Changing a nanobody at its interface with a bacterial dehydratase

The target was a putative pterin-4-alpha-carbinolamine dehydratase from Sphaerotilus: MQHQDLLDPDALRLALAELPLWTLDTERGTLTRRLRFASFAEAFGFMAEIALHAERHDHHPEWFNVYNRVDVAWTSHDVQGVSARDVVMARLCDAAAARRLQTPAP

The starting binder was a nanobody: QVKLEESGGGLVQAGGSLRLSCAASGRSISDYVMGWFRQTPGKERELVAAISWSGSSTHYADSVKGRFTISRDNAKSTVYLQMNSLKPEDTAVYYCAALDVLGARLYWGPGTQVTVSS

A model of the two together, with the target as the first chain:
């Protein structure tokens, strides 16, 4: 971010190119992903991991969970849009999801 | 501080090919998302292609999908754009860009001209 409150538009476009599973809503300024896990335990484990990251980064998601579904949204209210913080958290979500969606149960 | 420098631009006939290179100095590119943008005079820059810091994920603008290929060689701190089946509408200044997501800083090269003649 070049000393501005919002992510530079070109920087945002480049960052989002690495986040193909995420949807950007420019009007609401949100970055969202819908996940389905094999079980509630896997969904909860994902949420627990992300909650620890969120607390560590002092940046928390807006999310919804029912059984094996988790809808995750990131936004930065202080800049009324998507910031680098949201991108970092989205990347952490992708890593946590990949470990659980790609690893079969023992 | 990463410093980027493009090369490989020039004049080419429609249907031809060019390979752009972006050499980075000052820092390794292994921690950067790399991309190519292009700009026609009087228009905003558009993202052409992007590649993750590991190279495992790529993205292309619809207008170049299937014709352009982005790749990176982190050991040589270099990013490439292979441009095939070039069209006159691909004429633009092409810019290499590096994004350090942790610092939210975007770095640009000076650009290289690509001109595709009919």
């Amino acid at each position: 971010m070049q000393h501005q409150d919002l992510l530079d538009p070109d920087a945002l476009r480049l960052a989002l190119a690495e986040l193909p599973l995420w949807t950007l809503d420019t009007e609401r300024g949100t970055l969202t992903r819908r996940l389905r896990f094999a079980s509630f335990a896997e969904a909860f484990g994902f949420m627990a991991e992300i909650a620890l990251h969120a607390e560590r980064h002092d940046h928390h998601p807006e999310w919804f969970n029912v059984y094996n579904r988790v809808d995750v949204a990131w936004t930065s209210h202080d800049v009324q849009g998507v910031s680098a913080r949201d991108v970092v958290m989205a990347r952490l979500c992708d890593a946590a999801a990949a470990r659980r969606l790609q690893t079969p149960a023992p | 501080q990463v410093k980027l420098e493009e090369s490989g631009g020039g004049l080419v006939q429609a249907g031809g090919s060019l390979r752009l290179s972006c050499a980075a100095s000052g820092r390794s590119i292994s921690d950067y998302v790399m991309g190519w943008f292009r700009q026609t005079p009087g228009k905003e820059r558009e993202l052409v292609a992007a590649i993750s810091w590991s190279g495992s994920s790529t993205h292309y603008a619809d207008s170049v999908k299937g014709r352009f290929t982005i790749s990176r060689d982190n050991a040589k701190s270099t990013v490439y754009l292979q441009m095939n089946s070039l069209k006159p509408e691909d004429t633009a200044v092409y810019y290499c860009a590096a994004l350090d997501v942790l610092g939210a800083r975007l770095y640009w090269g000076p650009g290289t001209q690509v001109t595709v003649s009919s």

Residues are numbered sequentially along each chain, without an antibody numbering scheme. The site centered on the target's helix from Asp10 to Glu18, with neighboring loops and a second helix bearing Val87, Val88 and Arg91. The binder's Val33, Phe37 and Leu99 surrounded target Leu14, its Leu47 met Arg13, and its Arg45 formed a salt bridge with Asp10. All structures and effects on binding described here were computed, and none has been tested by experiment.

Round 1 made the changes Val33Gln in CDR1 and Ala104Val in CDR3. Val33 lay against target Leu14 and Glu18, while Ala104 grazed Leu7 and Ala84. The variant scored level with the start, which remained the current lead. Gln33 added a hydrogen bond to the target's Leu14 backbone, but lost packing at Val87 and Arg91 may have offset it.

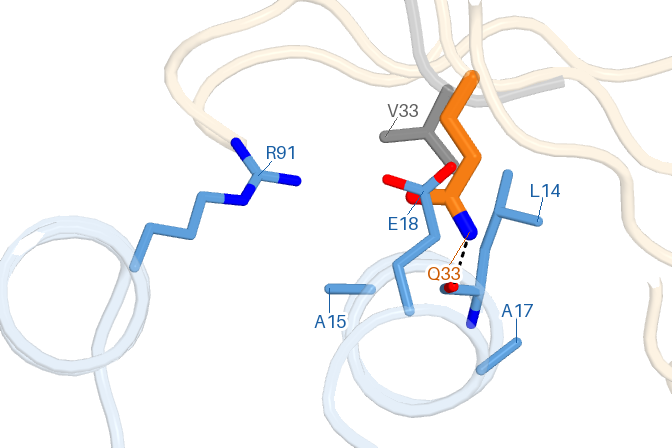
Val33Gln near target Leu14 and Glu18, with the old side chain gray, the new one orange and target residues blue. Throughout, dashed lines are the polar contacts of just the one model drawn; the discussion ignores those that don't recur across predictions.

Round 2 combined His59Asn in CDR2 with Leu106Ile in CDR3. His59 brushed target Ala17, and Leu106 rested on Asp10 and Ala11. Predicted binding was essentially unchanged, and neither change was kept. Ile106 also reached target Leu14 while Asn59 lost touch, suggesting a trade of minor contacts.

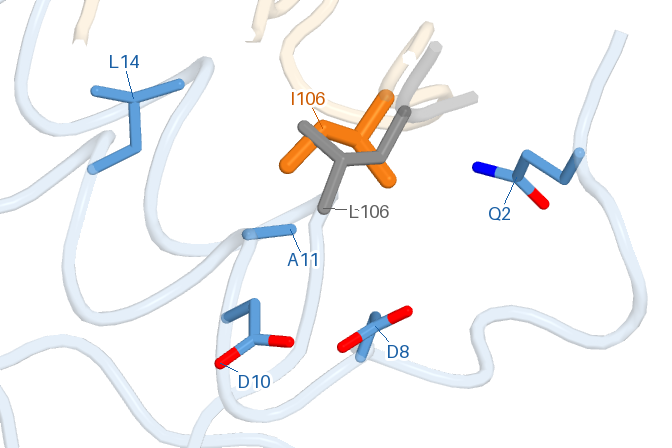
Leu106Ile beside target Asp10, Ala11 and Leu14.

Round 3 tried Met34Arg in CDR1 and Ala104Asp. The old residues only skimmed the target, Met34 at Leu14 and Ala104 at Leu7 and Ala84. The variant scored about the same and was set aside. Asp104 settled against target Ala84, but neither new charge found a partner, and binder Trp53 lost contact with Arg91.

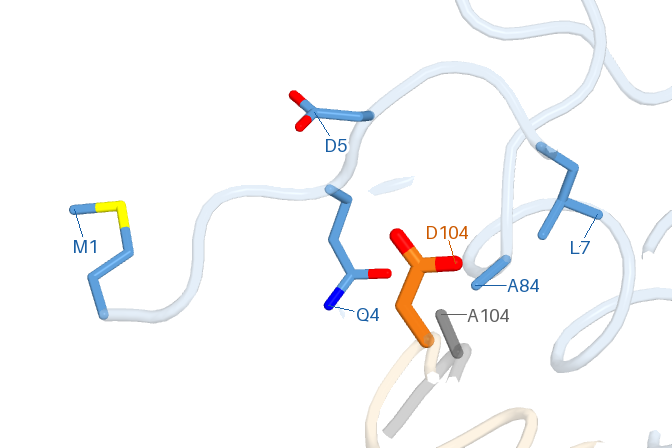
Ala104Asp near target Leu7 and Ala84.

Round 4 paired Gly35Pro in CDR1 with Leu99Met in CDR3. Gly35 lay just within reach of target Leu14, while Leu99 covered Ala11, Leu14 and Ala15. This variant was predicted to bind far worse. It could not be placed reliably on the target, so no contacts explained the loss, although proline can distort a strand.

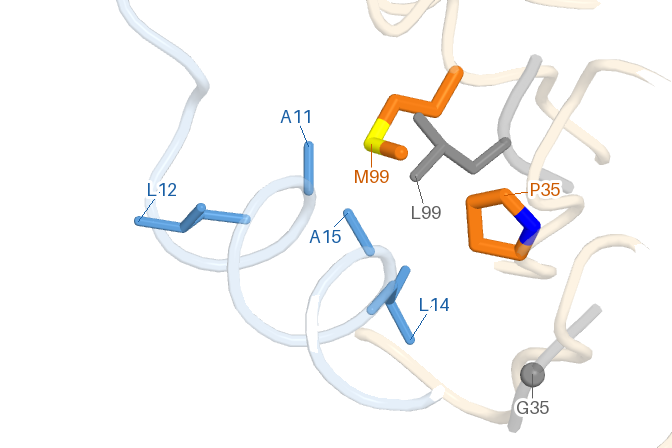
Leu99Met and Gly35Pro near target Ala11, Leu14 and Ala15.

Round 5 introduced Val33Ile and Gly35Asp. Both old residues faced target Leu14, and Val33 also met Glu18. The result scored far below the current lead, with no dependable binding arrangement. Burying a carboxylate beside a leucine would be costly, though Ile33 could have contributed.

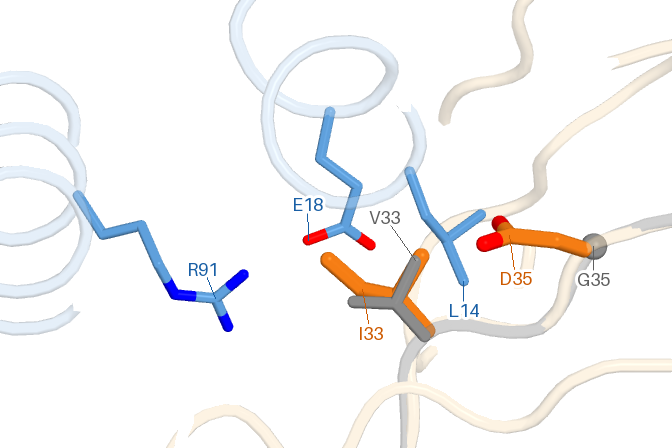
Val33Ile and Gly35Asp, laid onto the earlier pose, near target Leu14 and Glu18.

Round 6 brought Trp53Met in CDR2 and Arg105Lys in CDR3. Trp53 touched target Glu18 and Arg91 and hydrogen-bonded to Glu18 through its backbone; Arg105 had no lasting contact. The variant was expected to be a stronger binder and became the current lead. Met53 kept both interactions with Glu18 but left Arg91, and Lys105 stayed free. A flexible side chain may fit better at 53, but the contacts did not clearly explain the gain.

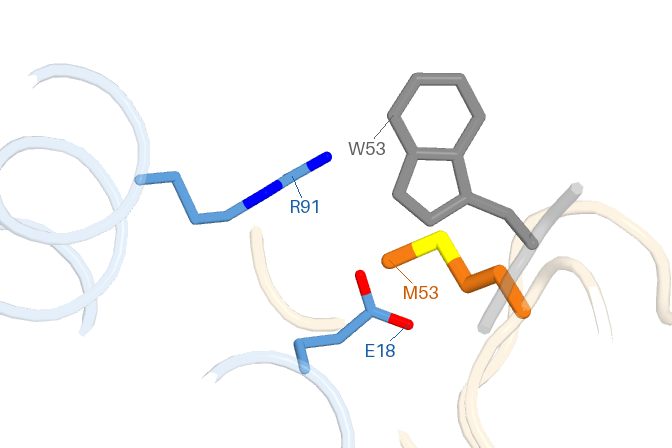
Trp53Met beside target Glu18 and Arg91.

Round 7 joined Gly35Pro to Ser52Asn in CDR2. Gly35 grazed target Leu14, and Ser52 lightly met Ala17 and Glu18. Predicted binding was far worse, and the binder's placement was uncertain. Proline had now done this with two different partners, which cast suspicion on position 35.

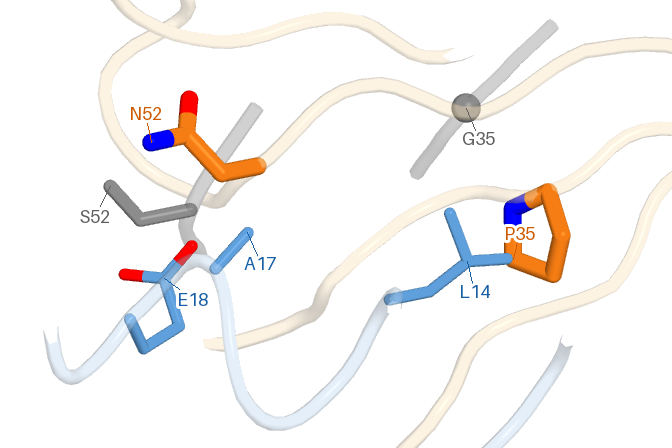
Ser52Asn and Gly35Pro near target Leu14, Ala17 and Glu18.

Round 8 tested Gly35Thr with Ala50Asp in CDR2. Both small residues bordered target Leu14, and Ala50 also brushed Ala17. The pair scored far below the current lead. No trustworthy complex emerged, perhaps because larger polar groups crowded a snug, nonpolar spot.

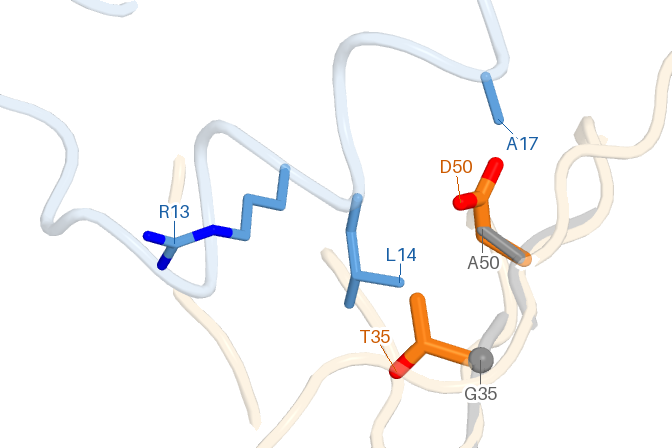
Ala50Asp and Gly35Thr, laid onto the earlier pose, near target Leu14 and Ala17.

Round 9 made Met53Trp and, in CDR3, Gly103Leu. Met53 held target Glu18 by packing and a backbone hydrogen bond, while Gly103 had no regular contact. A weaker binder was expected. Trp53 hydrogen-bonded to Glu18 but no longer nestled against it, and Leu103 merely grazed target Gln4. This agreed with a preference for methionine at 53 without isolating it.

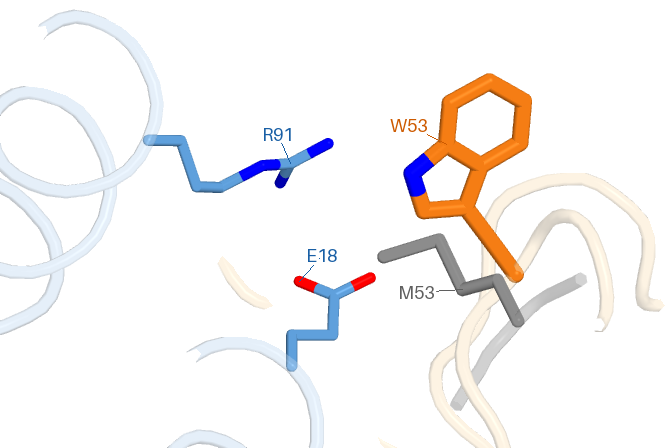
Met53Trp beside target Glu18 and Arg91.

Round 10 changed CDR3 through Leu99Glu and Leu102Ile. Leu99 covered target Ala11, Leu14 and Ala15, and Leu102 skimmed Ala84 and Val88. The variant was predicted to bind worse. Ile102 remained peripheral, while Glu99 kept the old contacts and added a hydrogen bond to the target's Ala15 backbone. That bond probably could not repay the cost of putting a charge on a nonpolar patch.

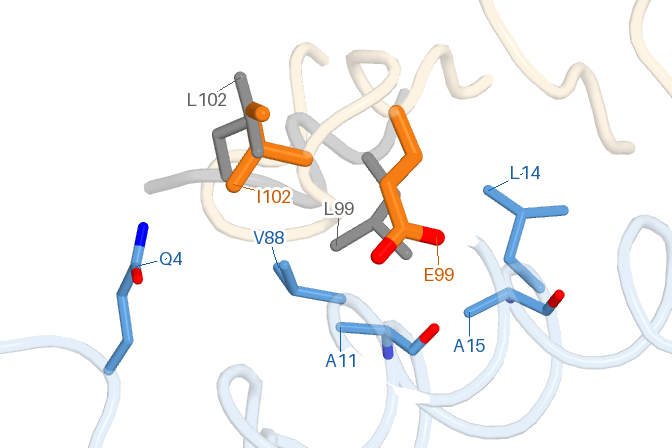
Leu99Glu and Leu102Ile with target Ala11, Leu14, Ala15 and Val88.

Round 11 combined Gly35Tyr and Leu99Met, at the glycine bordering target Leu14 and the leucine spanning Ala11, Leu14 and Ala15. It scored far below the current lead and yielded no reliable complex. An aromatic ring plausibly had no room at 35.

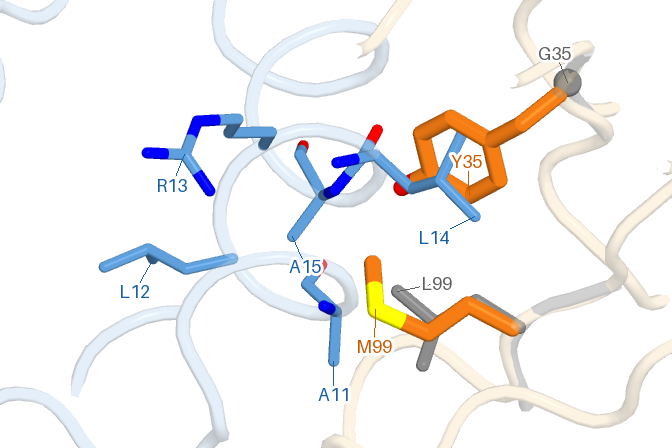
Leu99Met and Gly35Tyr, laid onto the earlier pose, near target Ala11, Leu14 and Ala15.

Round 12 tried Gly35Arg and Gly103Leu. The first glycine lay near target Leu14, and the second had no settled contact. A far weaker binder was expected. The nanobody adopted a different position, with Arg35 hydrogen-bonding to the target's Pro20 backbone and Leu103 brushing Thr26. Five different replacements of Gly35 had fared badly, always alongside another change, suggesting that the original fit left no space for a side chain.

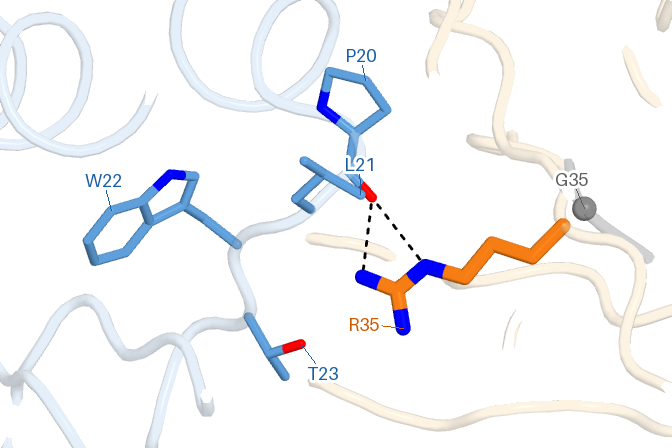
Gly35Arg near target Pro20 and Trp22, with the old binder laid onto the new pose.

Round 13 paired Val33Glu with Leu99Met. Both old residues touched target Leu14, with Val33 also meeting Glu18 and Leu99 meeting Ala11 and Ala15. Predicted binding was worse. Glu33 formed a salt bridge with target Arg91 but sat near the like charge of Glu18, a likely penalty, and binder Val101 lost Val87. Met99 kept its contacts, further implicating position 35 in rounds 4 and 11.

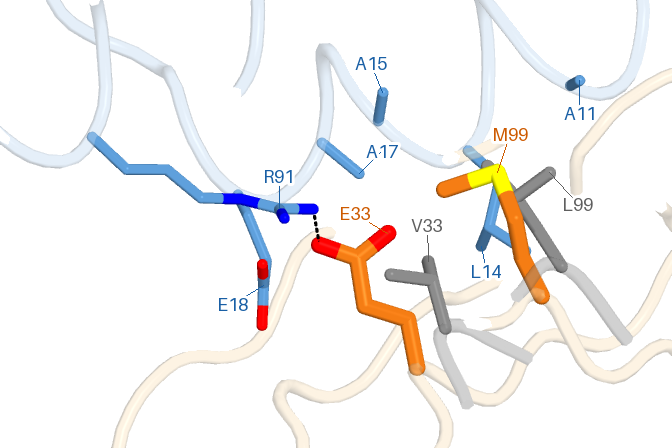
Val33Glu and Leu99Met with target Leu14, Glu18 and Arg91.

Round 14 introduced Val101Ile and Gly103Ser in CDR3. Val101 rested on target Val87, while Gly103 had no persistent partner. The variant scored above the current lead and replaced it. Ile101 reached target Glu18 as well as Val87, Ser103 brushed Gln4, and binder Ala104 now leaned on Asp5. The extra carbon and a less flexible loop may both have helped.

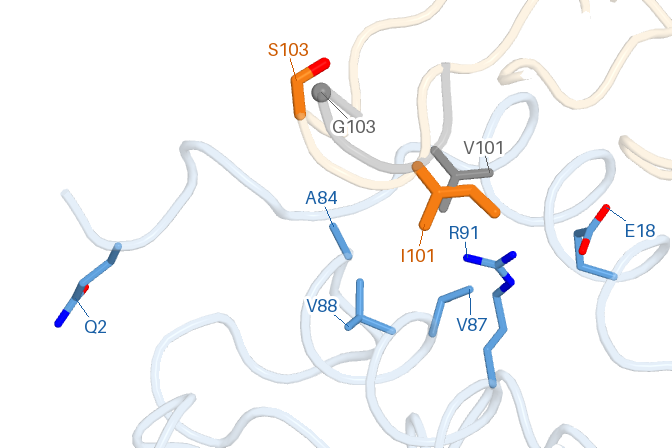
Val101Ile and Gly103Ser near target Glu18, Val87 and Arg91.

Round 15 made Leu99Pro and Ala104Gly. Leu99 spanned target Ala11, Leu14 and Ala15, and Ala104 touched Asp5. This pair was predicted to bind far worse. Gly104 gained a backbone hydrogen bond with target Asp8, but Pro99 lost Ala15 and Ile101 lost Glu18. A shorter side chain and altered backbone probably loosened the fit of CDR3.

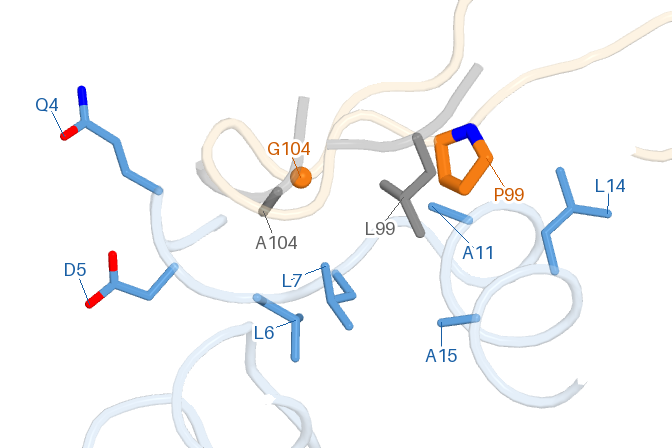
Leu99Pro and Ala104Gly with target Asp5, Ala11, Leu14 and Ala15.

Round 16 tested Ile51Thr and Met53Arg in CDR2. Ile51 grazed target Ala17, and Met53 held Glu18. No real difference in binding was predicted, so the current lead stood. Thr51 stayed marginal. Arg53 added a salt bridge with target Glu18 but approached the positive Arg91, and the two effects may have canceled.

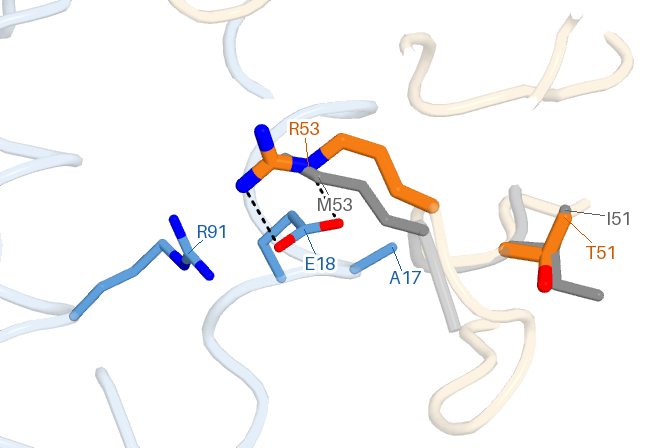
Met53Arg and Ile51Thr near target Ala17, Glu18 and Arg91.

Round 17 brought Leu102Tyr and Leu106Thr. Leu102 skimmed target Ala84 and Val88, while Leu106 lay against Asp10 and Ala11. The variant was expected to be a stronger binder and took over as the current lead. Tyr102 pressed against target Val88 and hydrogen-bonded to Arg91, whereas Thr106 only brushed Ala11 and Leu14. Binder Ile101 exchanged Glu18 for Arg91, and Ala104 gained Leu7. Tyrosine, offering both a ring and a hydroxyl, was the likelier source of the gain.

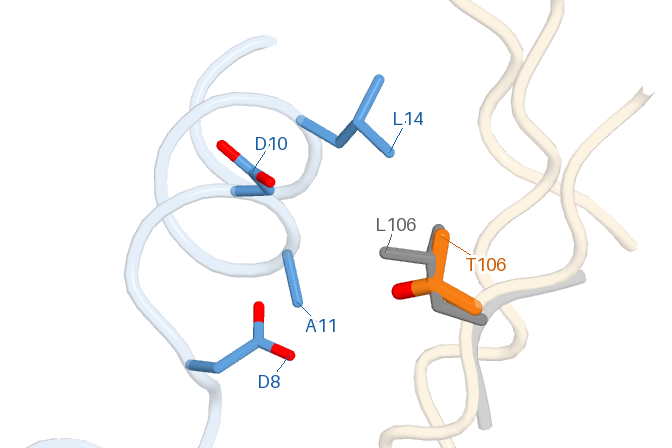
Leu106Thr near target Asp10, Ala11 and Leu14.

Round 18 combined Ser52Thr and Thr106Ala. Ser52 sat against target Glu18, and Thr106 lightly touched Ala11 and Leu14. The result scored far below the current lead. Thr52 still met Glu18, but Ala106 lost contact, binder Ala50 left Leu14, and binder Ser57 lost its hydrogen bond to the Ala17 backbone. The added methyl at 52 may have displaced CDR2.

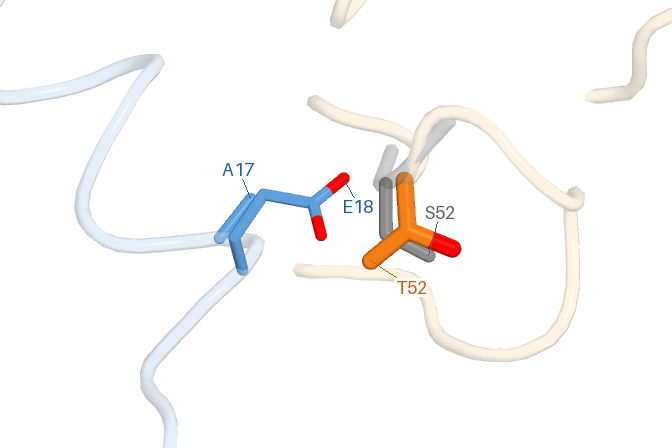
Ser52Thr beside target Ala17 and Glu18.

The best design came from round 17 and carried Trp53Met, Val101Ile, Leu102Tyr, Gly103Ser, Arg105Lys and Leu106Thr. It was predicted to bind far better than the start, with a confidently modeled interface: QVKLEESGGGLVQAGGSLRLSCAASGRSISDYVMGWFRQTPGKERELVAAISMSGSSTHYADSVKGRFTISRDNAKSTVYLQMNSLKPEDTAVYYCAALDIYSAKTYWGPGTQVTVSS

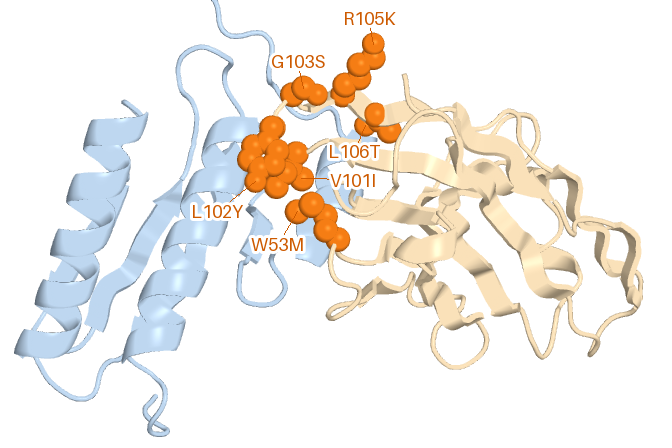
The final complex, with the target pale blue, the binder pale orange and side chains that differ from the start as orange spheres.

The predictions favored a close nonpolar fit around target Leu14, supplied by the binder's Val33, Phe37, Ala50 and Leu99, with Gly35 leaving room. Target Asp10 was met by binder Arg45 and Trp108. Along Ala17 and Glu18, the favored arrangement was a small Ser52, a flexible Met53 and a hydrogen bond from Ser57. At the second helix, the models preferred a branched, nonpolar Ile101 against Val87 and an aromatic Tyr102 bridging Val88 and Arg91, although these gains arose in pairs of changes. The predictions argued against any side chain at 35, charge or proline at 99, and enlargement at 50 or 52. Added charges near target Glu18 and Arg91 brought no predicted benefit, probably because attraction to one came with repulsion from the other.